# Mutating an antibody Fv against an SCP2 domain-containing protein

The starting design is an antibody Fv modelled against an SCP2 domain-containing protein from Pseudomonadota.

Target: MSRPAKYVQGSPGWFDMIGALLCEAIAQEGPDPHLEWSFVERYSDGFELAPGLIQGIRLDIRSGEARYRVGVGREEAGDATVDVTSATARELNRLPQAEPGFDRMMAAALAAGSLRIEGDLTPIAAALSKTHDEIVARTV

Starting design: VH: EVQLQESGPGLVKPGGSLSLSCAASGFLLRNFIMSWVRQTPERGLEWVAYISQTGKKKYAPSTVKGRFTVSRDNAKNTLYLQMNSLTSEDTAVYYCAAGVEYAGYPKYYWGQGTLVTVSS VL: DIQMTQSPASLSASVGDRVTITCRASENVYKKLAWYQQKPGKSPKLLVYNADSLYEGVPSRFSGSGSGTDFSLTISSLQPEDFATYYCQHLHRVPYTFGSGTKLEIK

Modelled complex:
Amino acid sequence: MSRPAKYVQGSPGWFDMIGALLCEAIAQEGPDPHLEWSFVERYSDGFELAPGLIQGIRLDIRSGEARYRVGVGREEAGDATVDVTSATARELNRLPQAEPGFDRMMAAALAAGSLRIEGDLTPIAAALSKTHDEIVARTV
Amino acid sequence: EVQLQESGPGLVKPGGSLSLSCAASGFLLRNFIMSWVRQTPERGLEWVAYISQTGKKKYAPSTVKGRFTVSRDNAKNTLYLQMNSLTSEDTAVYYCAAGVEYAGYPKYYWGQGTLVTVSS
Amino acid sequence: DIQMTQSPASLSASVGDRVTITCRASENVYKKLAWYQQKPGKSPKLLVYNADSLYEGVPSRFSGSGSGTDFSLTISSLQPEDFATYYCQHLHRVPYTFGSGTKLEIK
Repeated sequence: MSRPAKYVQGSPGWFDMIGALLCEAIAQEGPDPHLEWSFVERYSDGFELAPGLIQGIRLDIRSGEARYRVGVGREEAGDATVDVTSATARELNRLPQAEPGFDRMMAAALAAGSLRIEGDLTPIAAALSKTHDEIVARTV
Repeated sequence: EVQLQESGPGLVKPGGSLSLSCAASGFLLRNFIMSWVRQTPERGLEWVAYISQTGKKKYAPSTVKGRFTVSRDNAKNTLYLQMNSLTSEDTAVYYCAAGVEYAGYPKYYWGQGTLVTVSS
Repeated sequence: DIQMTQSPASLSASVGDRVTITCRASENVYKKLAWYQQKPGKSPKLLVYNADSLYEGVPSRFSGSGSGTDFSLTISSLQPEDFATYYCQHLHRVPYTFGSGTKLEIK
């Protein structure tokens, strides 16, 4: 049994891995075929991956299908938007969900504003929860 | 310590108005979807409204006639429910609730509830 | 509106029993379902979210299952503190309706 490939935190390949995992998780859940919804997560201090696109990911659910794009505009927003500093994202992605440090780091980041959540994440919440530990395992 | 605390109980005559508040402590409201839920012995738990972190509002059909308005003041860490044109059918215990779920971090909090009585 | 039908409406059981409570949605709510416990004079307490995820601090004897329209809450070995009323709620689309409740009483 081979080990899964690992990706450098915040690289284009890393975001591509995240998008693939999320789309797969959403497909397995069987989303509402009438759902039209969008999600953006970006690094508030992100550098450009391409002209006009900083570190981040956009995910769209249209007619029950999820698709994603690596890189987002600095002002780009979805129906739900997450802003996180690259340092906070790196720390959270070293921590499996069951670690007591994960809960504490998340709470501290929300209180400090280094992680901000806008909008209703319900359409993606289960997928985010089910993929977090796999993302941690594939991150360097 | 995390708490949600609704305003004290209210008594109002039919046709009257009442404003409820819900103060949050131990966490920043701005990161949470906020909701109002009410309860009676006859009808059980009934979702009333929610308001997103950015102020997007949704209401149960029973409030479609514009009688109830949910709002939030993130700077004051407080949720509000304005209730107008009240009838005896609005008598209930009203709860505020907060929720967020992100990347394996589910947090859901409920207030203690406050009794609203609409009676002549 | 999506109707949530809970059964049974009431249930008598003894400490140590395995108890299962069911909830049926009138249409597909996927896994967007929560279970709550409520004791007299108290607010609801979340037990299970996303149909089968146990909320923090909830004892492992509680479990949820199901997807689509049919959902269950199981208590594997009933304890004295578990006598309460249990509610389901879907979170698929507004209004986020609750079931009518299942009152669990000591036999």

Numbering runs sequentially along each chain. Antibody residues are labelled heavy or light, and all others belong to the target.

In CDR-H3, heavy Y102 hydrogen-bonds to E41 and nestles among V82, M106, L115, I117, L121 and L128. Heavy Y105 lies along the helix from D103 to L110, heavy K107 forms a salt bridge with D103, and heavy E101 and G104 hydrogen-bond to S129. CDR-H1 meets L110 and A111, CDR-H2 meets E118 and G119, and light Y30 and H92 rest against the loop around D32.

All structures and outcomes here are computed, not measured, with each effect judged by comparing predicted interfaces.

## Heavy G104P and light Y96F

With heavy G104P and light Y96F, the design ranks far lower than the start and has no reliable pose. Light Y96 makes no stable contact, whereas heavy G104 bonds to S129 through its backbone. Proline may impose a shape this loop cannot accommodate.

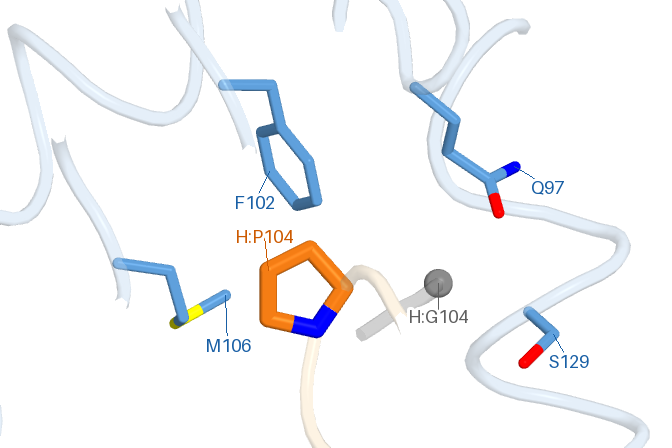
Heavy G104P overlaid on the starting pose near Q97, F102, M106 and S129, with the old side chain gray, the new one orange and target residues blue. These views use one predicted model apiece and draw its polar contacts as dashes; the discussion ignores those that don't recur across predictions.

## Heavy R30W and light H92Y

Heavy R30W with light H92Y ranks about level with the start, which remains the current lead. The tryptophan packs against R116, removing a clash of positive charges, and the tyrosine adds a hydrogen bond to D32. Heavy N31 gains bonds to the target backbone, but the bonds to S129 disappear, perhaps cancelling these gains.

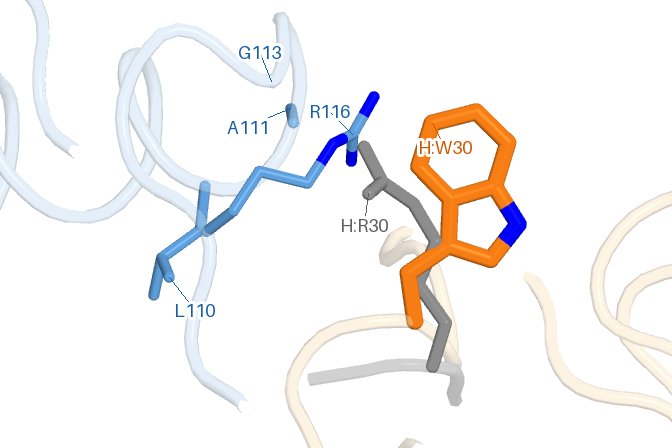
Heavy R30W with L110, A111, G113 and R116.

## Heavy Y102W and light Y30F

Heavy Y102W and light Y30F come out far behind in the prediction, with placement uncertain. Light Y30, beside G30, P31 and D32, loses only a hydroxyl. The likelier cause is tryptophan, which may fit the hydrophobic pocket poorly and lacks the hydroxyl that reaches E41.

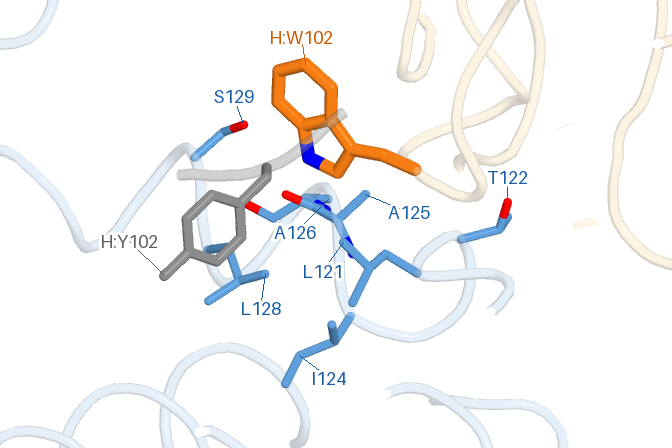
Heavy Y102W overlaid on the starting pose near L121, A125 and L128.

## Heavy E101P and Y105E

After heavy E101P and Y105E, the modelled interface deteriorates sharply and no dependable pose emerges. Proline removes a side chain that touches A125 and bonds to S129. Glutamate replaces a ring lying on M106 and L110 with a negative charge near D103. Either could be responsible.

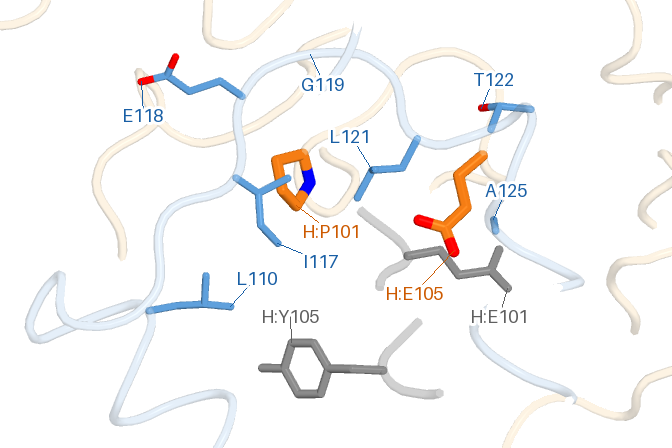
Heavy Y105E and E101P overlaid on the starting pose near L110, I117, L121 and A125.

## Heavy Y102T and light N50Q

Heavy Y102T with light N50Q ranks much lower, without a trustworthy pose. Light N50 only grazes A126, so suspicion falls on threonine, probably too short to fill the pocket or reach E41.

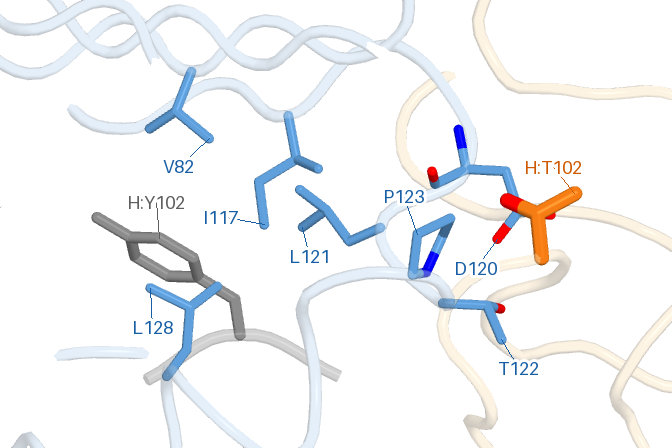
Heavy Y102T overlaid on the starting pose near V82, I117, L121 and L128.

## Heavy G104R and light N50Y

Heavy G104R and light N50Y come out far behind, and the model cannot place the Fv with confidence. Both add bulk, near S129 and A126 respectively. As with proline, losing glycine may cost CDR-H3 room or backbone freedom.

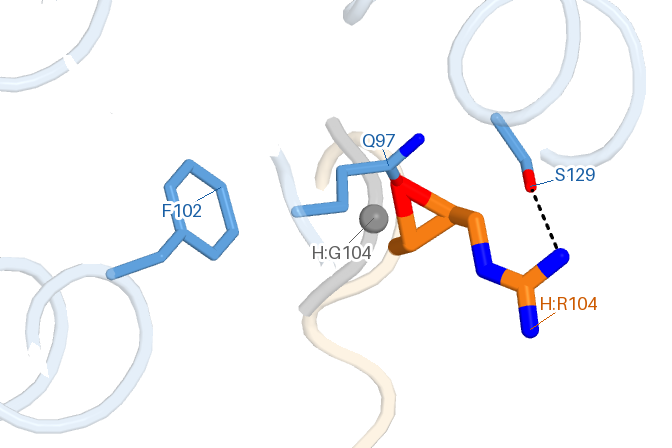
Heavy G104R with Q97, F102 and S129.

## Heavy L28A and T54S

With heavy L28A and T54S, the modelled interface improves, and this design becomes the current lead. Alanine gives up leucine's contact with A111, while heavy S54 trades packing on E118 for a backbone hydrogen bond. Heavy R30 gains bonds to the backbone of L110 and A111, and heavy N31 to that of I117, although the bonds to S129 are lost. Smaller side chains may let CDR-H1 and CDR-H2 settle more favorably.

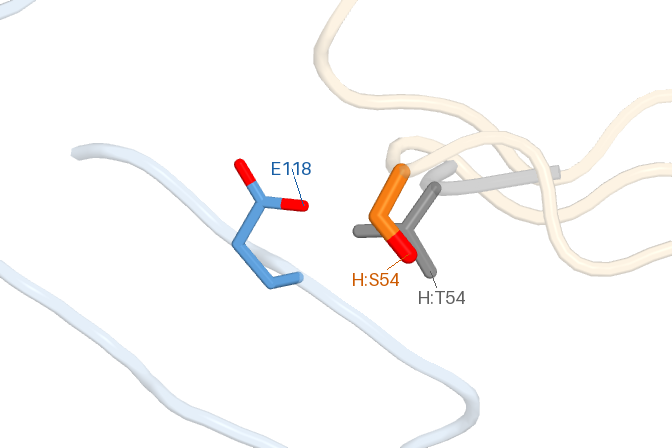
Heavy T54S with E118.

## Heavy Y105N and light H92L

Heavy Y105N and light H92L rank far below the current lead. Asparagine bonds to D103 and touches F102 and M106, but leaves A107 and L110 uncovered. Leucine loses histidine's hydrogen bond to D32, present in the current lead. Heavy Y102 also slips away from L121 and L128, suggesting a poorer fit in the pocket.

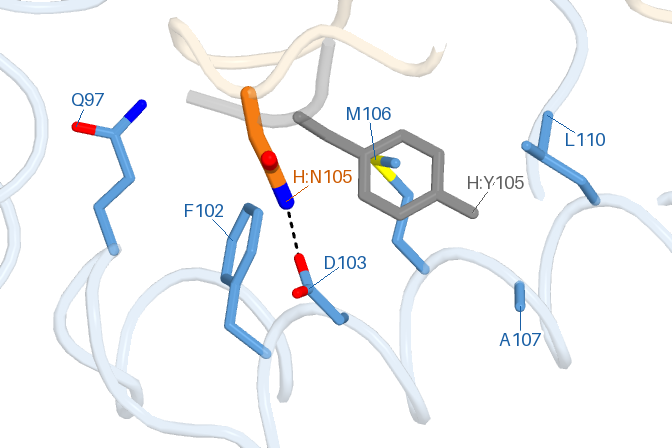
Heavy Y105N with F102, D103, M106, A107 and L110.

## Heavy Q53H and A103L

On adding heavy Q53H and A103L, the modelled interface deteriorates greatly. Histidine preserves glutamine's contacts with I117, E118 and G119. Leucine packs on M106, L128 and H132, which alanine only brushes, and its backbone bonds to Q97. Yet the heavy K107 salt bridge and CDR-H1 bonds to L110 and I117 vanish, so the extra bulk may displace neighboring loops.

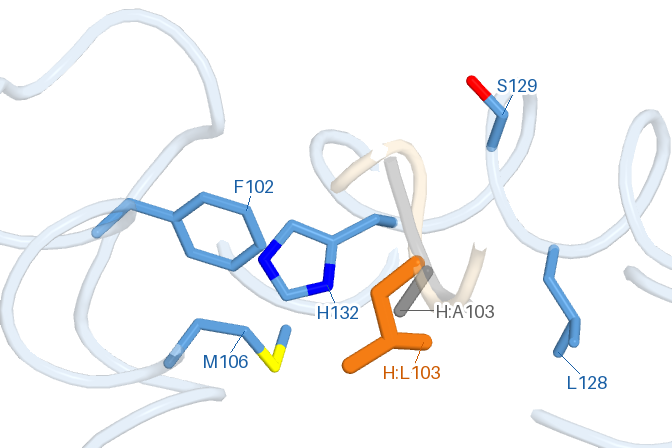
Heavy A103L with M106, L128 and H132.

## Heavy Q53L and G104F

Heavy Q53L plus G104F ranks far lower and yields no convincing pose. Leucine cannot make glutamine's side-chain bond to the G119 backbone. Phenylalanine puts a large ring where glycine skims Q97, F102 and S129, possibly crowding them.

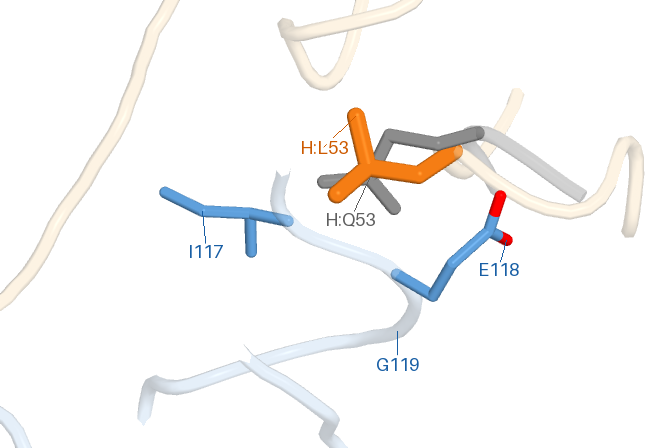
Heavy Q53L with I117, E118 and G119.

## Heavy S54Y and light H92V

Heavy S54Y and light H92V come out behind in the prediction. Tyrosine keeps the backbone bond to E118 and adds packing there, but valine loses histidine's bond and packing with D32. That acidic residue may prefer a hydrogen-bonding partner, consistent with the tyrosine and leucine designs at light 92.

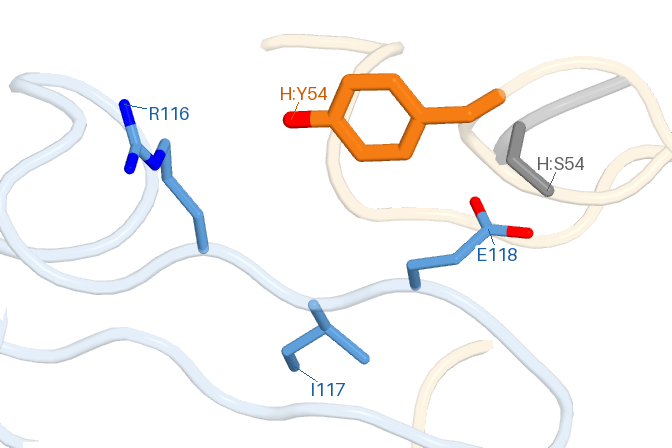
Heavy S54Y with R116, I117 and E118.

## Heavy V100I and light Y96R

Heavy V100I with light Y96R ranks higher and takes over as the current lead. Valine hardly reaches I117, whereas the longer isoleucine packs on both I117 and L110. Arginine turns tyrosine's glancing contact with D120 into a salt bridge. Heavy G104 also regains its bond to S129. Better hydrophobic filling and charge pairing may both contribute.

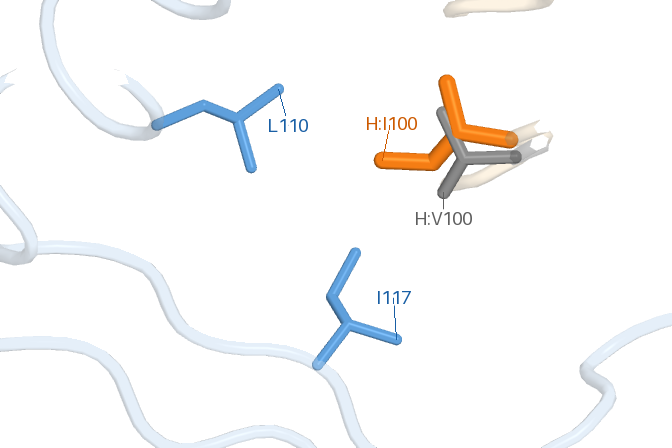
Heavy V100I with L110 and I117.

## Heavy S52E and P106K

Heavy S52E and P106K come out ahead in the prediction and are carried into the current lead. Glutamate exchanges serine's bond to E118 for packing on G119, while neither residue at heavy 106 holds a steady contact. Heavy Y50 gains a bond to D120 and heavy Y105 reaches F102, though other bonds to E118 and D32 are lost. The mutated residues' own contacts do not explain the gain, which may be indirect.

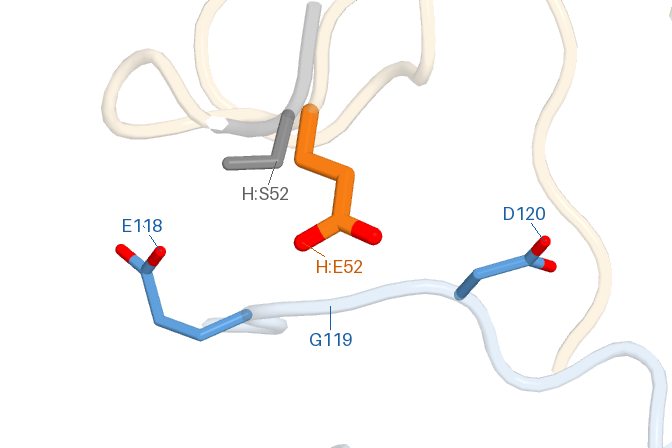
Heavy S52E with E118, G119 and D120.

## Heavy G104R and Y105K

With heavy G104R and Y105K, the modelled interface deteriorates markedly. Arginine packs on S129 but loses glycine's backbone bond. Lysine forms a salt bridge with D103, yet heavy K107 loses its own, and the ring's contact with L110 disappears. Bonds from heavy Y50 to D120 and light R96 to T122 also break. The new charge pair seems merely to replace an existing one.

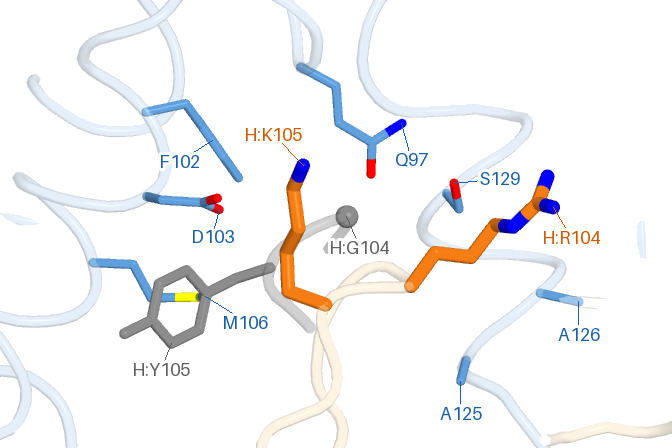
Heavy Y105K and G104R with F102, D103, M106 and S129.

## Heavy E52N and G104T

Heavy E52N and G104T rank far below the current lead. Asparagine retains little of glutamate's contact with G119, and threonine presses on Q97 and S129 without glycine's backbone bond. The heavy Y50 bond to D120 and heavy Y105 contact with F102 both go. Even a modest side chain at heavy 104 may be too much.

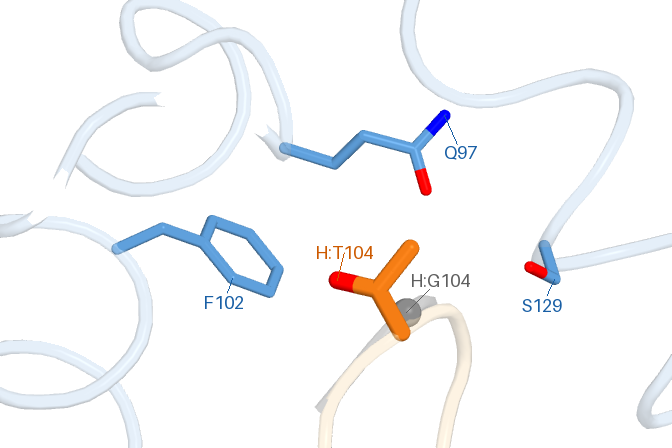
Heavy G104T with Q97, F102 and S129.

## The final design

The best design carries heavy L28A, S52E, T54S, V100I and P106K, plus light Y96R. It ranks far higher than the start, with a confidently predicted interface.

Final design: VH: EVQLQESGPGLVKPGGSLSLSCAASGFALRNFIMSWVRQTPERGLEWVAYIEQSGKKKYAPSTVKGRFTVSRDNAKNTLYLQMNSLTSEDTAVYYCAAGIEYAGYKKYYWGQGTLVTVSS VL: DIQMTQSPASLSASVGDRVTITCRASENVYKKLAWYQQKPGKSPKLLVYNADSLYEGVPSRFSGSGSGTDFSLTISSLQPEDFATYYCQHLHRVPRTFGSGTKLEIK

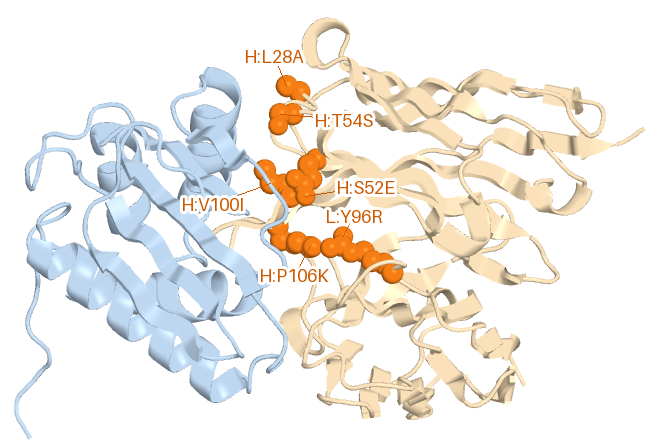
The final complex, with the target pale blue, the binder pale orange and side chains that differ from the start as orange spheres.

## What this target wants

Because mutations came in pairs, preferences at single positions are inferences. The predictions favor a CDR-H3 core with tyrosine at heavy 102 to fill the hydrophobic pocket and reach E41, glycine at heavy 104, and tyrosine at heavy 105 to cover M106 and L110. Isoleucine at heavy 100 extends the packing to L110 and I117.

Around this core, they favor positive or hydrogen-bonding partners for the target's acidic residues: heavy K107 for D103, light R96 and heavy Y50 for D120, and histidine or tyrosine at light 92 for D32. Heavy R30, N31 and Q53 supply bonds to the target backbone. Small residues suit heavy 28 and 54, and heavy E52 with K106 is favored for unclear reasons.

The predictions argue against replacing heavy G104 or either core tyrosine, adding bulk at heavy 103, or placing aliphatic side chains at light 92, especially when a new contact comes at the expense of established ones.